A nanobody against a DUF2218 protein, one variant at a time

A lone tryptophan sits beside a cluster of histidines on a mostly helical face of the DUF2218 domain-containing protein from Chromohalobacter. That face, which also offers valines and several charged side chains, was the target for a ranked series of nanobody variants. All the structures and outcomes here were computed, and none has been checked by experiment.

Target sequence: MPVSHAVVPTTSGSRYINRLCKHWQHKLNVAHDEHQGRVEFDTGVCRLRAEPDALHLSLEAVDAEAREHLEHVVAVHLVRMASREDVDVAWRRDDA

Starting nanobody: QVQLQESGGGLVQAGGSLRLSCAASGRDFVPSQMGWYRQAPGKEREFVATINILGRTNYADSVKGRFTISRDNAKNTVYLQMNSLKPEDTAVYYCAARDDVNLPRGRGPSDFDYWGQGTQVTVSS

Backbone model:
Amino acid sequence: MPVSHAVVPTTSGSRYINRLCKHWQHKLNVAHDEHQGRVEFDTGVCRLRAEPDALHLSLEAVDAEAREHLEHVVAVHLVRMASREDVDVAWRRDDA
Amino acid sequence: QVQLQESGGGLVQAGGSLRLSCAASGRDFVPSQMGWYRQAPGKEREFVATINILGRTNYADSVKGRFTISRDNAKNTVYLQMNSLKPEDTAVYYCAARDDVNLPRGRGPSDFDYWGQGTQVTVSS
Repeated sequence: MPVSHAVVPTTSGSRYINRLCKHWQHKLNVAHDEHQGRVEFDTGVCRLRAEPDALHLSLEAVDAEAREHLEHVVAVHLVRMASREDVDVAWRRDDA
Repeated sequence: QVQLQESGGGLVQAGGSLRLSCAASGRDFVPSQMGWYRQAPGKEREFVATINILGRTNYADSVKGRFTISRDNAKNTVYLQMNSLKPEDTAVYYCAARDDVNLPRGRGPSDFDYWGQGTQVTVSS
């Protein structure tokens, strides 16, 4: 499965996990707490992990097209939710 | 809960221009694909243009080179710039959106989850 990772420098990772997961929990299978989140899309899974100074993201997708789509979906939502800080989501792909 | 609201329609002389806007309600809603369709009286709703979350666009042959679709994800808005308008462009123009959790697919009406109310465009000779 195609996999992508990102490390977002932020002290607000737990807040972003909560907002992202609450956004999708009514549409998708979602589990989260203060430090971790898991969002199951039809075509992939996004995992989030908050550390004091970083939010770690991983995406596993069914194919490269789905990975590219989910990269943008997650990044655009995160950037919108981070309205008070500049969040840069730089995906790094693990090629299979 | 998602509502789409078109604006910018009206009456214009042939050769003129209009810019349509469509705003999606909901702060957290970022559609995977947005599009414009149109329907003239007595005709079926037809595809005009689409734009996906990556910025990739598609146009109907009848409008290619005259119309430009664009989106502003920060404002949750899609635009249709219509230049060199012809009487044949007269129709009600509808905005459509695909839910953020769904991959963009085709360009048919069934590939969209939300629809606006429509805005009238009338092009006079």

Residues are numbered sequentially along each chain, without an antibody numbering scheme. Each variant was made from, and compared with, the best design so far, called the parent sequence.

In the starting model, the nanobody's first binding loop, CDR1, lay against target H23, V76, H77 and R80. CDR2 met the same long helix that carries R80, at E68, H72, V73 and V76, while CDR3 reached from target W24 and K27 across to H69.

With D100N/L103I, both in CDR3, predicted binding was far weaker. Binder D100 had formed hydrogen bonds with target H23, W24 and H77 and a salt bridge with K27, while L103 had rested on target H69. The variant could not be placed reliably on the target. Asparagine has aspartate's shape without its charge, which may have weakened that network, although the isoleucine could share the blame.

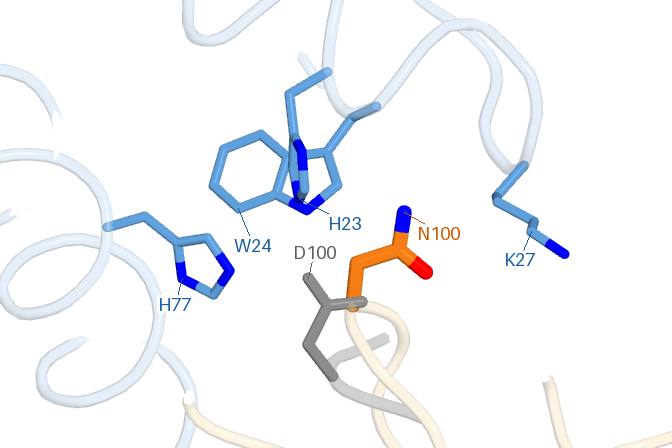
D100N beside target H23, W24, K27 and H77, with the old side chain in gray, the new one in orange and target residues in blue. These views use one predicted model apiece and draw its polar contacts as dashes; the text follows the consensus of the predictions, so the two can differ.

The variant L54P/L103Y ranked far better. Where leucine 103 had met only target H69, tyrosine lay against T43, A66 and H69 and made a backbone hydrogen bond with D42. Its broad ring plausibly spanned the space between the target's loop and helix. In CDR2, proline 54 kept leucine's contact with target H72 but not E68, and elsewhere binder D28 lost a backbone hydrogen bond to target H77. Both changes entered the parent sequence.

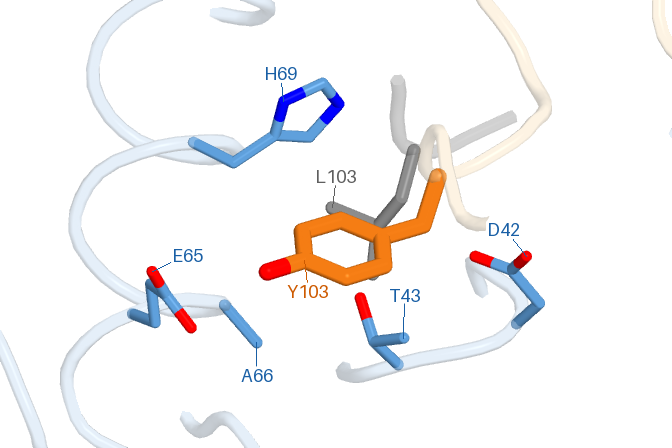
L103Y with target D42, T43, E65, A66 and H69.

For D99R/Y103N, computed binding went down sharply. No dependable model of the complex emerged, so only the old contacts offer clues. Binder D99 had paired with target K27, and arginine would put a positive charge beside that lysine. Asparagine at 103 would also cover much less of target T43, A66 and H69 than the ring had.

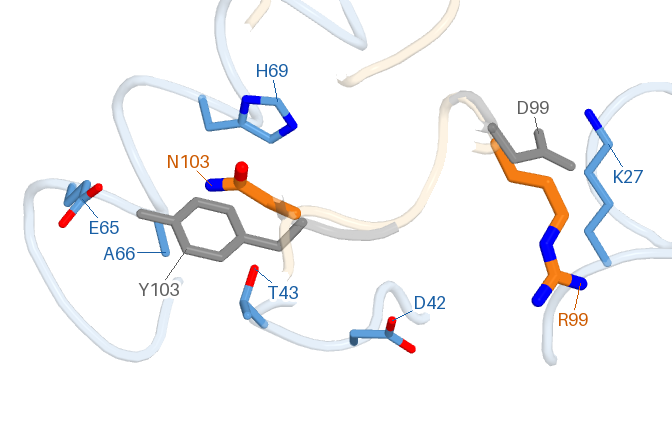
D99R and Y103N with target K27, D42, T43, A66 and H69.

P54G/Y103R ranked worse than the parent sequence. Glycine only grazed target H72, where proline had sat snugly. Arginine 103 made faint contact with target T43 and H69, and the bond to D42 was gone. CDR1 also rearranged its backbone hydrogen bonds, and binder R27 came near the like charge of target R19. Trading rigid rings for flexible residues probably loosened the fit.

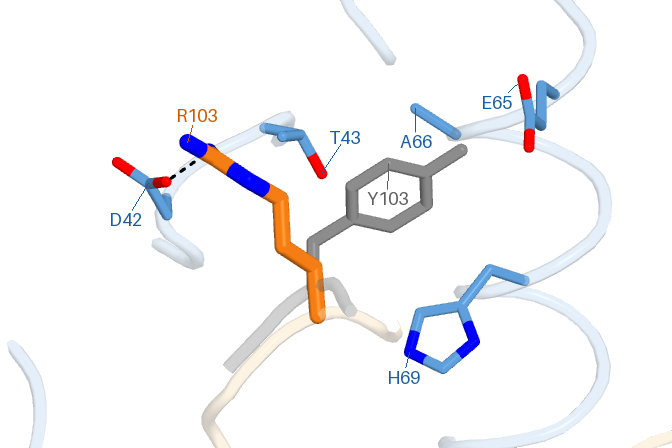
Y103R with target D42, T43, E65, A66 and H69.

S32L/Y103L made predicted binding much weaker. In CDR1, serine 32 had just brushed target H69, whereas leucine pressed against V73 and H77. Leucine 103 kept target T43 and H69 but gave up D42 and A66. Some new contacts appeared elsewhere, yet binder I53 lost target V73 and binder D100 lost its hydrogen bond to H23. Extra bulk at 32 may have displaced its neighbors.

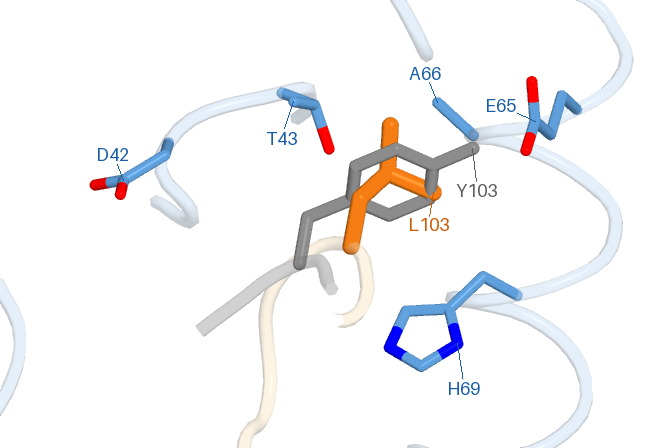
Y103L with target D42, T43, E65, A66 and H69.

The single change I53K, in CDR2, ranked far worse. Isoleucine had nestled among target H69, H72 and V73, and with lysine the nanobody found no convincing position. The likely reason is that this patch of rings and methyl groups would shield a charge from water without giving it an acidic partner.

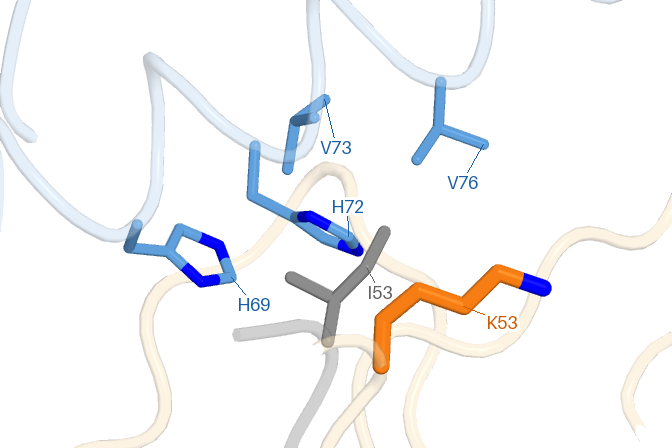
I53K with target H69, H72, V73 and V76.

R27S/D100I sent computed binding far down. Binder R27, in CDR1, had made a backbone hydrogen bond with target R80 despite their like charges, and D100 had bonded to target H23, W24 and H77. The new complex was too uncertain to read. An isoleucine side chain cannot form hydrogen bonds, which makes it the likelier culprit, though neither change was tested alone.

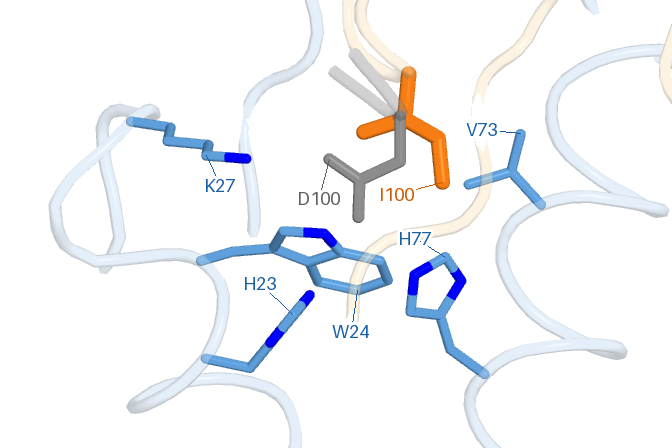
D100I with target H23, W24, K27, V73 and H77.

With S32R/Y103T, the design ranked much worse, and its placement on the target was unresolved. Arginine may have been too large for the spot near target H69 that serine had occupied. Threonine, meanwhile, was probably too short to replace tyrosine across target T43, A66 and H69.

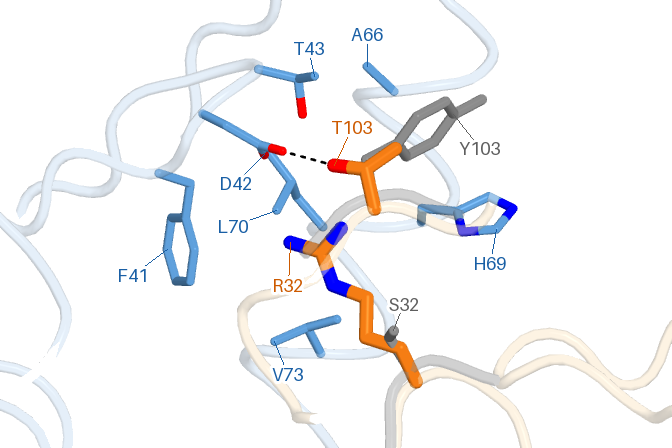
S32R and Y103T with target D42, T43, A66, H69 and V73.

Predicted binding for P54V/Y103P was far weaker. Valine 54 touched both E68 and H72 of the target, and binder D28 and N76 gained contacts with target M81 and R80, respectively. Proline 103, however, only skimmed target D42, T43 and H69. The visible loss was therefore at 103, where proline removed the aromatic surface and may have bent the loop unfavorably.

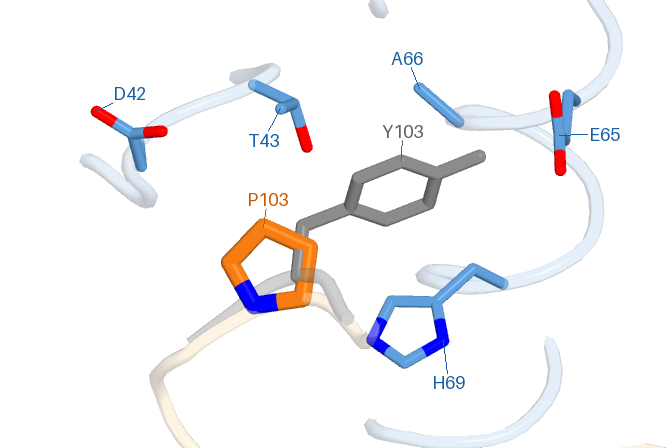
Y103P with target D42, T43, E65, A66 and H69.

V30N/D100G ranked far below the parent sequence and gave no trustworthy bound structure. Binder V30, in CDR1, had leaned on target V76 and H77, with a backbone hydrogen bond to the latter. Asparagine made that position polar, while glycine removed the carboxylate that had engaged target H23, W24 and H77. Either loss could have been costly.

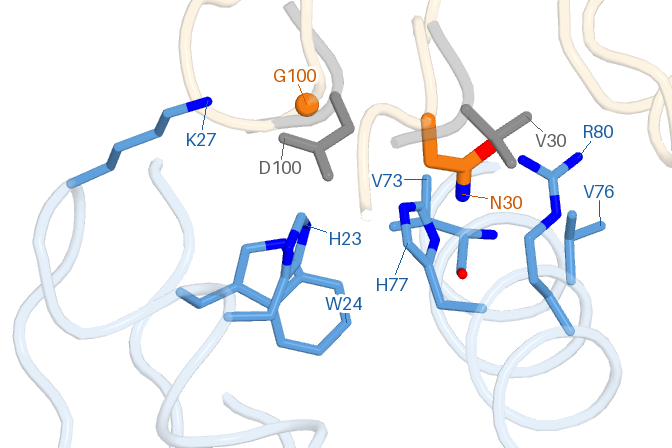
V30N and D100G, laid onto the parent sequence's pose, with target H23, W24, V76, H77 and R80.

Computed binding went down with N102R/Y103L. Position 102, in CDR3, had little contact before or after, lying near target D42 and H69 as asparagine and near H69 as arginine. Leucine 103 again reached target T43 and H69 but missed D42 and A66, and the CDR1 contacts shifted. Both variants that restored this leucine lost ground, which suggests that tyrosine mattered, although each carried a second change.

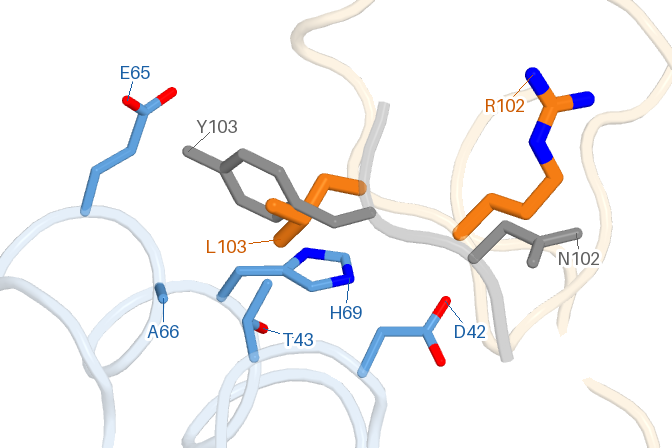
N102R and Y103L with target D42, T43, E65, A66 and H69.

I53L/N102H made predicted binding stronger. Leucine 53 stayed against target H72 and V73 while letting go of H69, and histidine 102 was as loosely involved with target D42 and H69 as asparagine had been. In the binder framework, N76 gained a hydrogen bond to target R80. Leucine's different branching may have let the nanobody settle better, but the contacts do not show which change helped. Both were carried into the parent sequence.

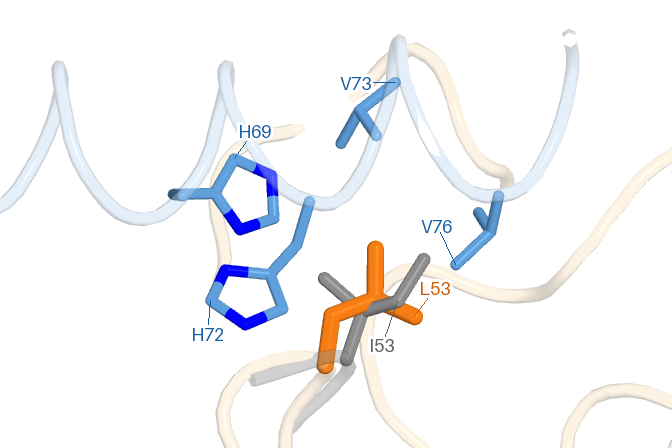
I53L with target H69, H72, V73 and V76.

L53F/D100E ranked far worse. Phenylalanine lay on target E68, H69 and H72 and no longer on V73. Nearby, binder P54 lost target H72, and binder R56 lost its salt bridge to E68. Glutamate 100 still bonded to target W24 and H77, and now touched V73, but it missed H23. Each change kept the general chemistry while adding size, so crowding is a reasonable explanation. New contacts, including a hydrogen bond from binder N52 to target E65, did not compensate.

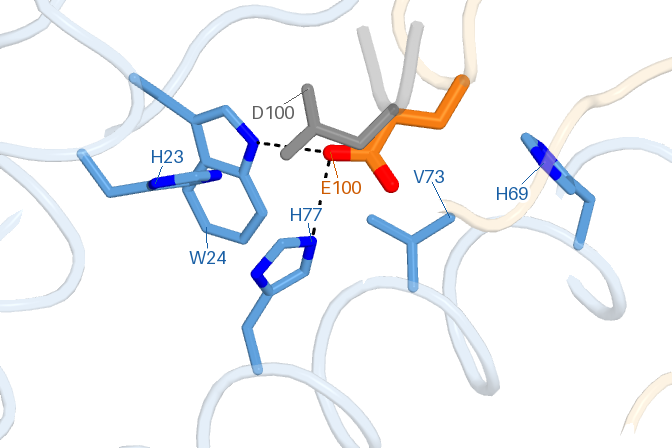
D100E with target H23, W24, H69, V73 and H77.

With D28E/D100M, computed binding dropped steeply, and the model could not settle on an interface. Binder D28, in CDR1, had been only lightly in touch with target H23, H77 and R80. The more probable cause was methionine, which cannot reproduce aspartate's hydrogen bonds to target H23, W24 and H77.

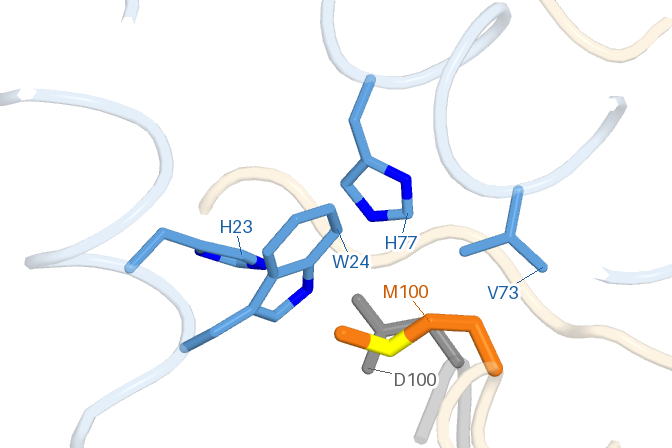
D100M with target H23, W24, V73 and H77.

V101T left predicted binding essentially unchanged. This CDR3 position rested against target K27 and L28 with either side chain. Threonine has nearly the shape of valine, with a hydroxyl in place of a methyl, so shape seems to have been enough here. The parent sequence kept valine.

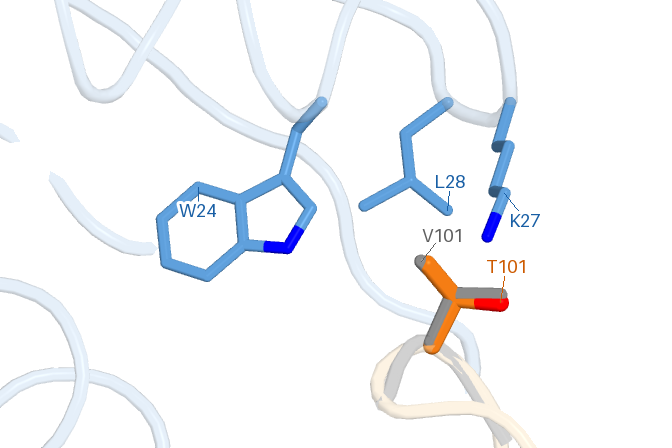
V101T with target W24, K27 and L28.

S32R/D100T ranked much worse, with no credible arrangement of the two proteins. Threonine can form hydrogen bonds, but it lacks the charge and reach that aspartate had brought to target H23, W24 and H77. Arginine again put a long, charged side chain where a small serine had approached target H69, so the two effects cannot be separated.

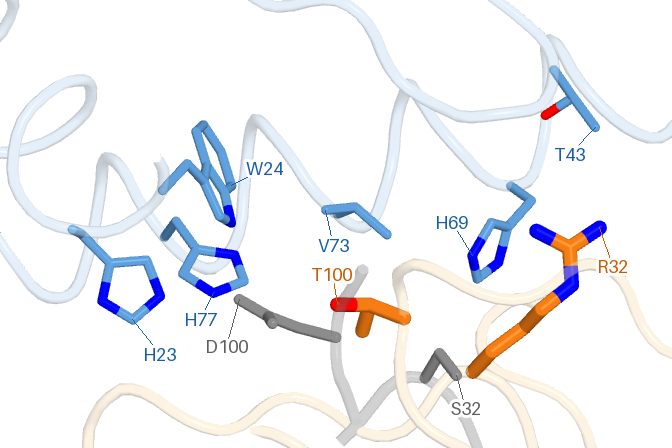
S32R and D100T with target H23, W24, T43, H69, V73 and H77.

With R98V, near the start of CDR3, computed binding went up. Neither arginine nor valine made a lasting contact with the target, so the contacts do not explain the gain. An indirect effect on the loop's shape or charge is possible. The change was kept.

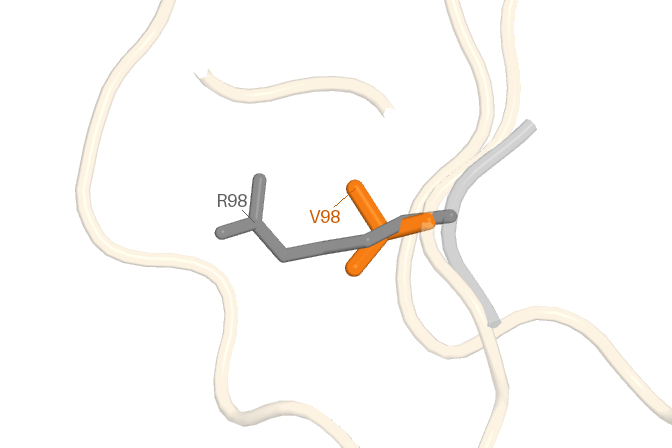
R98V, with no target residue close enough to be drawn.

The best design of the series carried I53L/L54P/R98V/N102H/L103Y. It ranked far better than the start, and its interface was predicted with confidence.

Final nanobody: QVQLQESGGGLVQAGGSLRLSCAASGRDFVPSQMGWYRQAPGKEREFVATINLPGRTNYADSVKGRFTISRDNAKNTVYLQMNSLKPEDTAVYYCAAVDDVHYPRGRGPSDFDYWGQGTQVTVSS

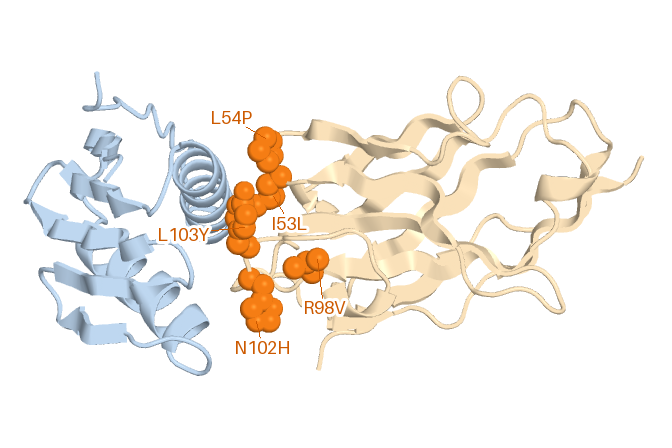
The whole final complex, with the target in pale blue, the binder in pale orange and the side chains that differ from the start as orange spheres.

Against this target, the predictions favor a CDR3 with aspartate at 100 and tyrosine at 103. The short carboxylate bonds to target H23, W24 and H77, while the tyrosine covers T43, A66 and H69 and makes a backbone hydrogen bond with D42. Every variant that replaced either ranked worse, even with asparagine or glutamate at 100, although all of them included a second change. Beside these, the best model pairs binder D99 with target K27, which also bonds to binder Y114. A small branched residue at 101, valine or threonine, suits target K27 and L28. Valine is preferred over arginine at 98, without any steady contact.

Along the target's long helix, the models favor a medium-sized hydrophobic residue at binder 53 against H72 and V73, with binder P54 alongside and R56 paired with target E68. In CDR1 they retain V30 against target V76 and H77, and a small serine at 32, which bonded to target H69 in the final complex. Target R80 is held by backbone hydrogen bonds with binder R27, F29 and N73, and by a hydrogen bond with N76.

The clearest thing to avoid for predicted binding is lysine at 53. The paired changes also argue against bulky residues at 32, phenylalanine at 53, a positive charge at 99, and giving up either the aspartate at 100 or the aromatic ring at 103.